# Editing a minibinder against an LpdD-like protein

The binder covered an exposed β-strand edge on its target, together with the loops at either end and part of a neighbouring helix. The target was an LpdD-like chaperone-like domain-containing protein from Enterocloster, possibly represented here by a single domain.

Target sequence: MGDRIVKGQGRTQVRLEALDTGNGICLCLTGGEAPHVGGVVLAAPRPSLTGQGNSCDLWTATVPGHKDVYLAQKAAGKLCTELQVNVSATVGIHIDGAQKQELEIIGENAMEALDEYITAVKSRRETDGGSHHTG

Starting minibinder, 75 residues: MEFKFPGVKLLKEEIDGKTRRYRIIAVVDIDDVEEVYDEIFDQLEIDDDDNVALLIKQHRFPDGKAISLFIIEVR

The binder's third strand paired with that edge, its Leu54, Ile56, Gln58 and Arg60 forming backbone hydrogen bonds with target Thr62, Thr60, Leu58 and Cys56, respectively. Alongside, the binder's first helix lay against the target from Gly65 to Tyr70.

All structures and outcomes here came from computation, so each verdict reflects a predicted interface rather than a measured affinity. At each step, a script edited the best design so far, called the parent sequence.

## Step 1: L55F + F61W

L55F + F61W left predicted affinity about unchanged. Binder Phe55 rested on target Trp59 and Thr60, whereas leucine had met Ala61. Binder Trp61 only grazed target Leu49, against which phenylalanine had packed. The larger side chains brought no net benefit and were not kept.

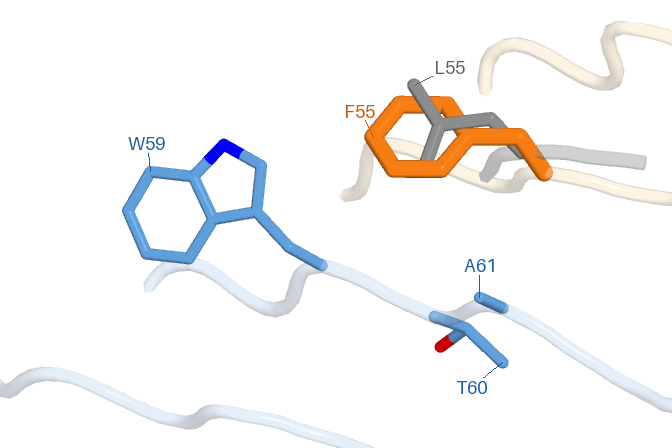
L55F is shown with the old side chain in gray, the new one in orange, and target Trp59, Thr60 and Ala61 in blue. Only one of the repeated predictions is pictured each time, with dashes for its possible hydrogen bonds; only those that persist from model to model count as bonds in the text.

## Step 2: E34Y + Y37L + H59A + R60F

E34Y + Y37L + H59A + R60F scored below the parent sequence and was discarded. No reliable complex emerged. The edits removed side chains that had made hydrogen bonds, from binder Tyr37 to the backbone of target His66 and from binder His59 to target Asp57, which may have contributed.

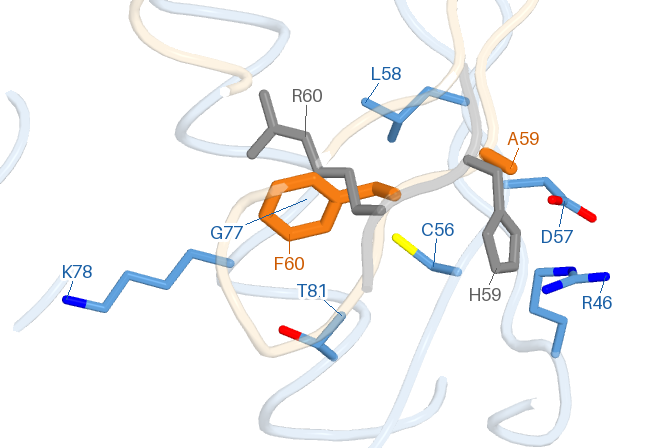
R60F and H59A are shown with target residues including Cys56, Asp57 and Leu58.

## Step 3: L55H + I56N + Q58Y + P62D

The predicted effect of L55H + I56N + Q58Y + P62D was negative, so the parent sequence stayed. Binder Leu55, Ile56 and Pro62 had packed against target Ala61, Thr60 and the loop around Gly53, respectively. Polar replacements plausibly suited those contacts less well, although the variant's placement was too uncertain to tell.

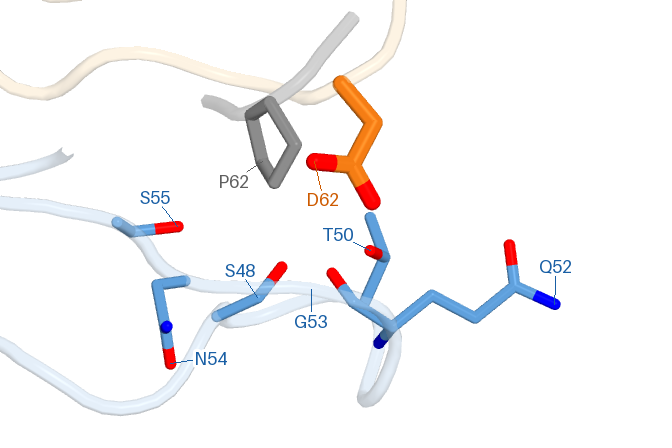
P62D is overlaid on the earlier design's pose, near target Ser48, Gly53 and Asn54.

## Step 4: L55E + Q58Y

With L55E + Q58Y, predicted affinity decreased, and the pair was dropped. Its binding geometry was unresolved. Glutamate may have put an uncompensated charge beside the methyl group of target Ala61, or tyrosine may have crowded the space near target Leu58.

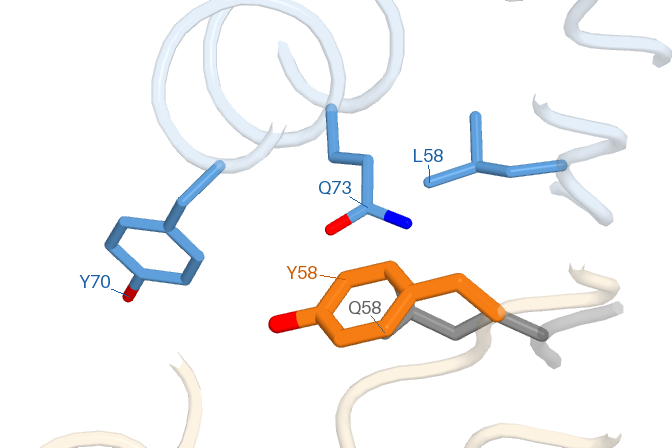
Q58Y is shown with target Leu58, Tyr70 and Gln73.

## Step 5: Y37Q

Y37Q scored about level with the parent sequence and was not retained. Binder Tyr37 had touched target Val69 and hydrogen-bonded to the His66 backbone, whereas glutamine found no lasting partner. The salt bridge from binder Asp38 to target Lys67 also disappeared, among other contacts. Such losses at little cost suggested that these interactions were dispensable here.

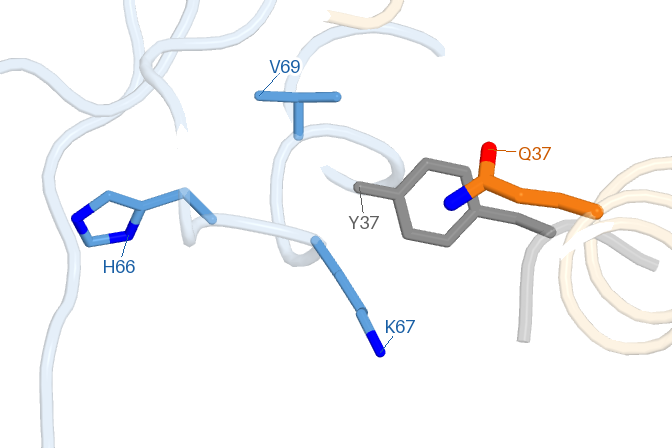
Y37Q appears beside target His66, Lys67 and Val69.

## Step 6: Q43A + L55I

The predicted effect of Q43A + L55I was roughly neutral, leaving the parent sequence in place. Binder position 43 had no persistent target contact in either form. Binder Ile55, similar to leucine in size and hydrophobicity, preserved the packing against target Ala61.

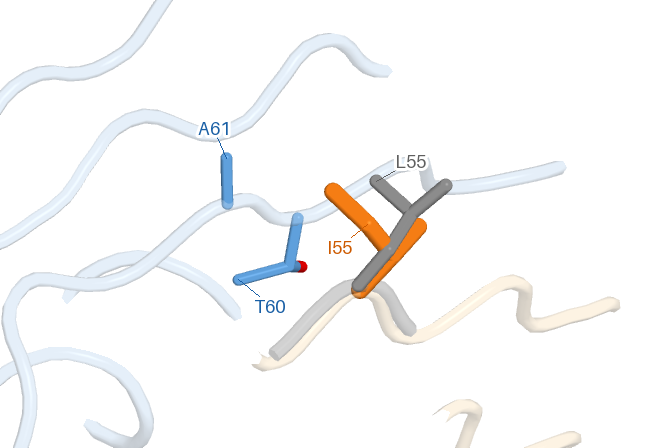
L55I appears beside target Thr60 and Ala61.

## Step 7: E34K + Q58F + R60L + P62Q

Predicted affinity was lower for E34K + Q58F + R60L + P62Q, which was set aside. Without a dependable model of the complex, the cause remained open. Binder Glu34 had lain against target Tyr70, and a lysine there might have repelled nearby target Lys67. An aromatic ring at binder position 58 was again a suspect.

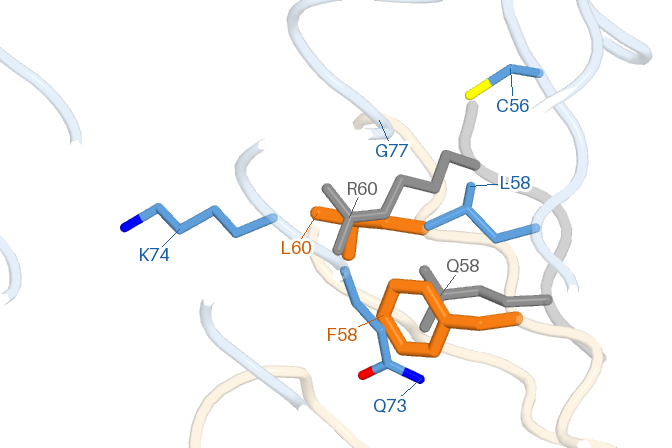
R60L and Q58F are shown with target residues including Cys56, Leu58 and Gln73.

## Step 8: Y37Q + F41Y + D42E + D50R

Y37Q + F41Y + D42E + D50R scored far above the parent sequence and replaced it. Binder Gln37 now packed against target Tyr70 and hydrogen-bonded to it. Binder Tyr41 gave up phenylalanine's contact with target Gly65, while binder Asp49 gained packing and a backbone hydrogen bond there. Binder Leu54 added a hydrogen bond to target Thr62. Binder Arg50 only brushed target Pro64 and Gly65, and binder Glu42 had no stable partner across the interface.

Because Y37Q alone had been neutral, the gain apparently required one or more of its companions, perhaps to let the binder's helix and loop settle differently.

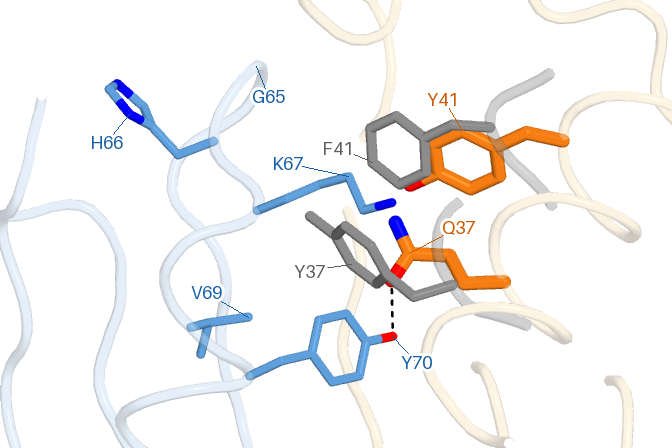
Y37Q and F41Y are shown with target residues including Gly65, Lys67 and Tyr70.

## Step 9: V33I + I56Y + Q58Y + H59L

After V33I + I56Y + Q58Y + H59L, predicted affinity decreased sharply, and none of the edits was kept. The variant could not be placed with confidence. Leucine could not reproduce the hydrogen bonds from binder His59 to target Asp57 and the Leu49 backbone, and two tyrosines may have overfilled the space beside the target helix.

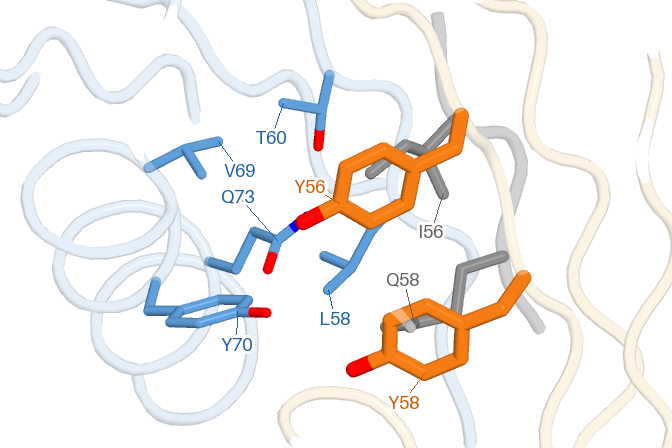
I56Y and Q58Y are shown with target residues including Leu58, Thr60 and Tyr70.

## Step 10: V33L + R60L

Predicted affinity increased with V33L + R60L, which became the parent sequence. Binder Leu33 maintained valine's contact with target Tyr70. Binder Leu60 preserved the backbone hydrogen bonds and packed against target Cys56 and Gly77, where arginine had met Cys56 and Leu58. Binder Gln58 also gained contacts with target Leu58 and Gln73.

Leucine plausibly suited the largely nonpolar patch at target Cys56, though neither edit was tested alone. Its presence in step 7 showed that a rejected combination can contain an acceptable edit.

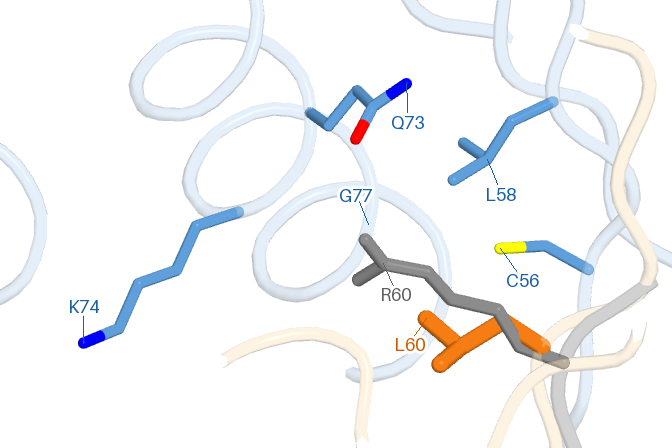
R60L is shown with target residues including Cys56, Leu58 and Gly77.

## Step 11: L55E + P62I

L55E + P62I had a strongly negative predicted effect and was rejected. No trustworthy arrangement of the chains was found. As in step 4, a charge replaced the leucine covering target Ala61. Losing binder Pro62 may also have loosened the turn that met target Ser48, Gly53 and Asn54.

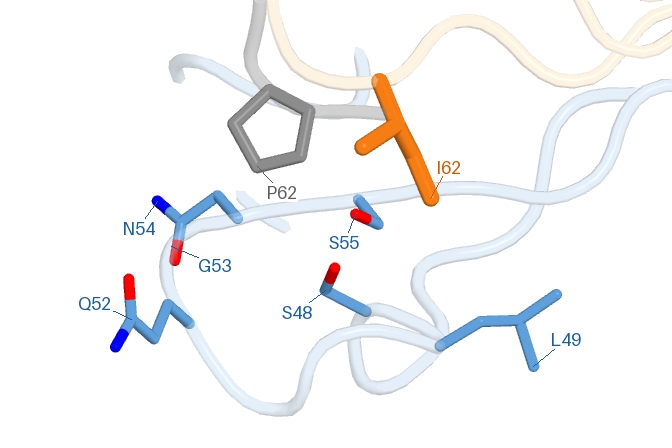
P62I is overlaid on the earlier design's pose, near target Ser48, Gly53 and Asn54.

## Step 12: D49K + K57P

D49K + K57P scored far below the parent sequence, which was retained. Binder Lys49 kept the backbone hydrogen bond to target Gly65 but brought a positive charge close to target Lys67. Binder Pro57 made only glancing contact with target Trp59, on which lysine had rested. Charge repulsion and proline's poor fit in β-strands were both plausible causes.

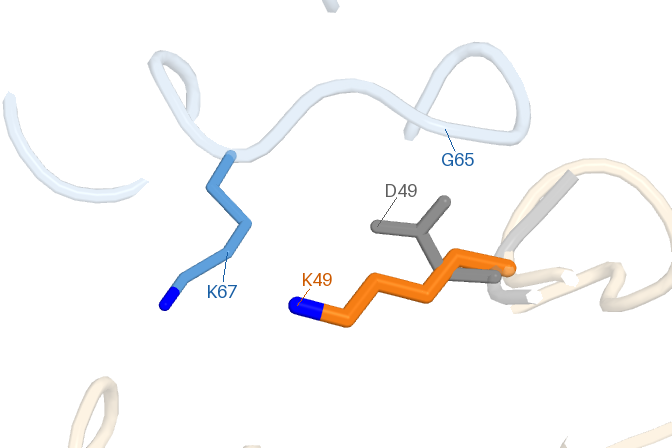
D49K appears beside target Gly65 and Lys67.

## Step 13: Q58T

The predicted effect of Q58T was positive, and the edit was carried forward. Binder Thr58 kept the backbone pairing and packing with target Leu58 but lost glutamine's hydrogen bond to target Gln73. Binder Lys57 gained packing against target Asp57, while binder Pro62 lost contact with target Ser48.

Here the gain belonged to a single edit. Threonine is compact and β-branched, and its preference for strands may have outweighed the lost hydrogen bond.

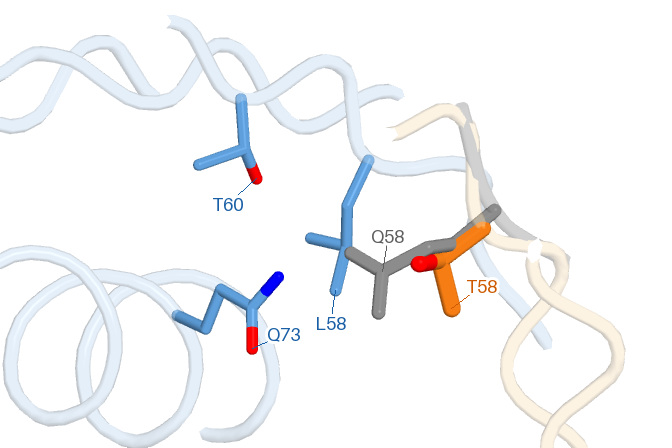
Q58T is shown with target Leu58, Thr60 and Gln73.

## Step 14: I24V + I30L

Predicted affinity was higher with I24V + I30L, and both edits entered the parent sequence. Binder Leu30 settled against target Leu58 and Gln73, which isoleucine had scarcely reached. That closer fit was a likely explanation, although binder position 24, without a lasting target contact, could have acted through the fold.

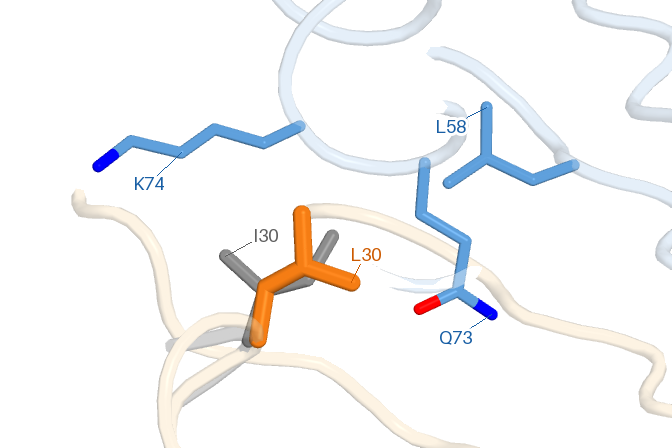
I30L is shown with target Leu58, Gln73 and Lys74.

## Step 15: E45G + K57R

E45G + K57R made little difference to predicted affinity and was not adopted. Binder position 45 stayed out of the interface. Binder Arg57 still lay on target Trp59 but lacked lysine's packing and salt bridge with target Asp57, suggesting that this charge pair was not essential.

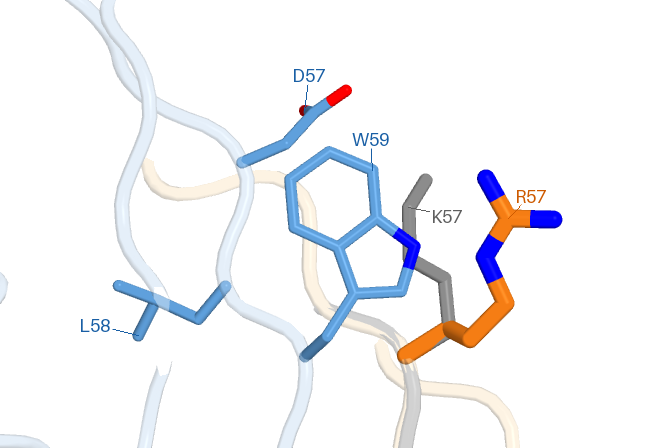
K57R appears beside target Asp57, Leu58 and Trp59.

## Step 16: L33I + L55A + I56T + L60K

For L33I + L55A + I56T + L60K, predicted affinity was much lower, and the parent sequence stood. Binder Ile33 still met target Tyr70, but binder Ala55 hardly reached target Ala61. Binder Thr56 and Lys60 lost the packing against target Tyr70 and Gly77, respectively, and binder Glu34 lost its salt bridge to target Lys67.

The strands stayed paired, and binder Thr56 even added hydrogen bonds to target Thr60. These apparently could not make up for the lost packing.

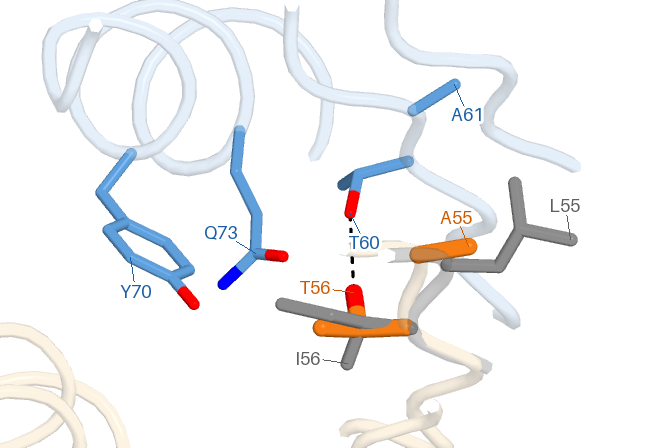
I56T and L55A are shown with target Thr60, Ala61, Tyr70 and Gln73.

## Step 17: L33H + R50I + I56Y + F61T

L33H + R50I + I56Y + F61T scored far below the parent sequence and was discarded. Binder His33 and Tyr56 both hydrogen-bonded to target Gln73, but Tyr56 lacked isoleucine's contact with target Tyr70, and binder Thr61 no longer covered target Leu49. Binder position 50 remained peripheral. Elsewhere, binder Lys57 approached the like-charged target Arg46, and binder Glu34 again lost its salt bridge. New polar contacts seemed a poor exchange for these changes.

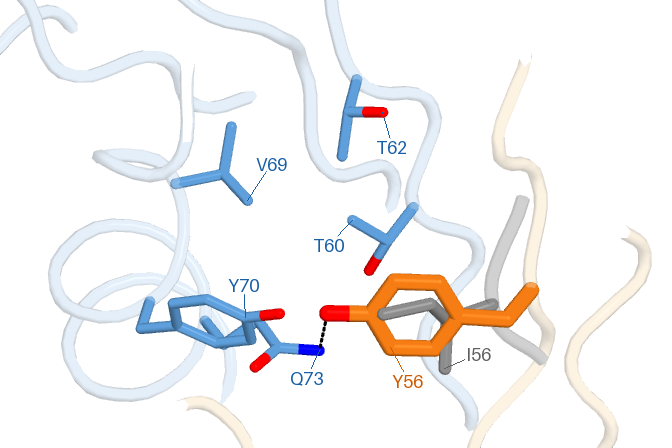
I56Y is shown with target residues including Thr60, Tyr70 and Gln73.

## Step 18: L30E + L33V + L55E + P62I

Predicted affinity decreased steeply with L30E + L33V + L55E + P62I, so the edits were dropped. The modelled complex was too uncertain to interpret. Glutamates replaced binder leucines that had covered target Leu58 and Ala61, and the cost of burying charge was a possible cause, inseparable from the other edits.

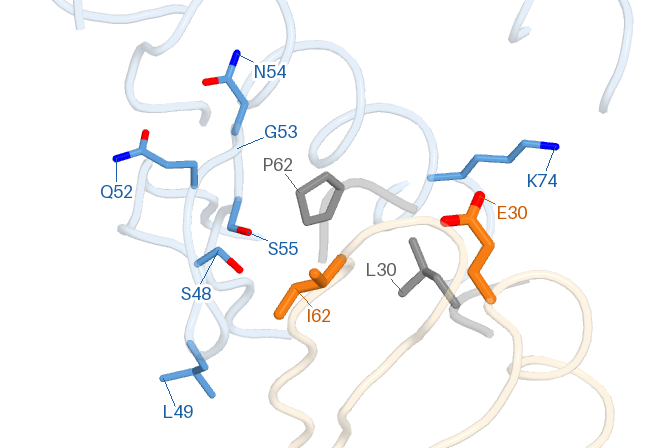
P62I and L30E are overlaid on the earlier design's pose, with target residues including Gly53, Asn54 and Lys74.

## The resulting design

The best design came from step 14 and carried I24V + I30L + V33L + Y37Q + F41Y + D42E + D50R + Q58T + R60L. Its predicted affinity was far higher than that of the start, and its interface was modelled with confidence.

Final sequence: MEFKFPGVKLLKEEIDGKTRRYRVIAVVDLDDLEEVQDEIYEQLEIDDDRNVALLIKTHLFPDGKAISLFIIEVR

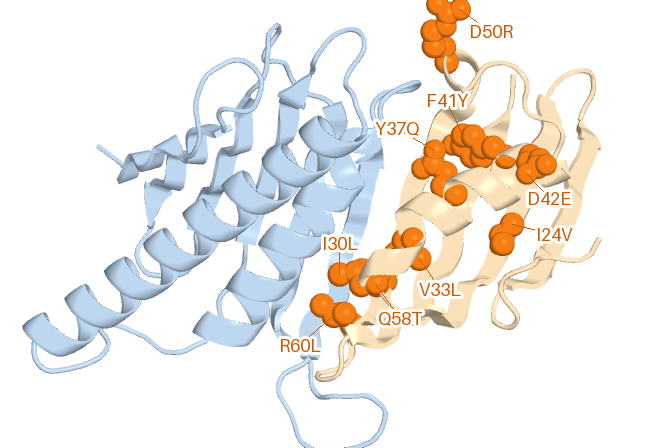
The final complex is shown with the target in pale blue, the binder in pale orange, and side chains that differ from the start as orange spheres.

## What the predictions favored

The predictions favored a binder strand paired through positions 54, 56, 58 and 60 with the target edge from Thr62 to Cys56. The preferred binder side chains were isoleucine at 56, reaching target Tyr70, compact threonine at 58, and leucine at 60, against target Cys56 and Gly77. Only the threonine's benefit was isolated. On the strand's other face, binder position 55 accepted leucine, isoleucine or phenylalanine, and position 57 accepted lysine or arginine over target Trp59. Binder His59 hydrogen-bonded to target Asp57, while binder Phe61 and Pro62 covered the adjoining target loop.

On the binder helix, the favored arrangement placed Leu30 against target Leu58 and Gln73, binder Leu33 and Gln37 around target Tyr70, and acidic binder residues 34 and 38 beside target Lys67. Binder Asp49 added a backbone hydrogen bond to target Gly65.

The features to avoid were inferred from combined edits and so remained tentative. In the binder, they were polar or very small residues at 55, polar or bulky ones at 56, proline at 57, aromatic rings at 58, loss of His59 or Pro62, and positive charge near target Lys67. Overall, the predictions favored an intact strand pairing flanked by snug hydrophobic packing over extra hydrogen bonds gained at that packing's expense.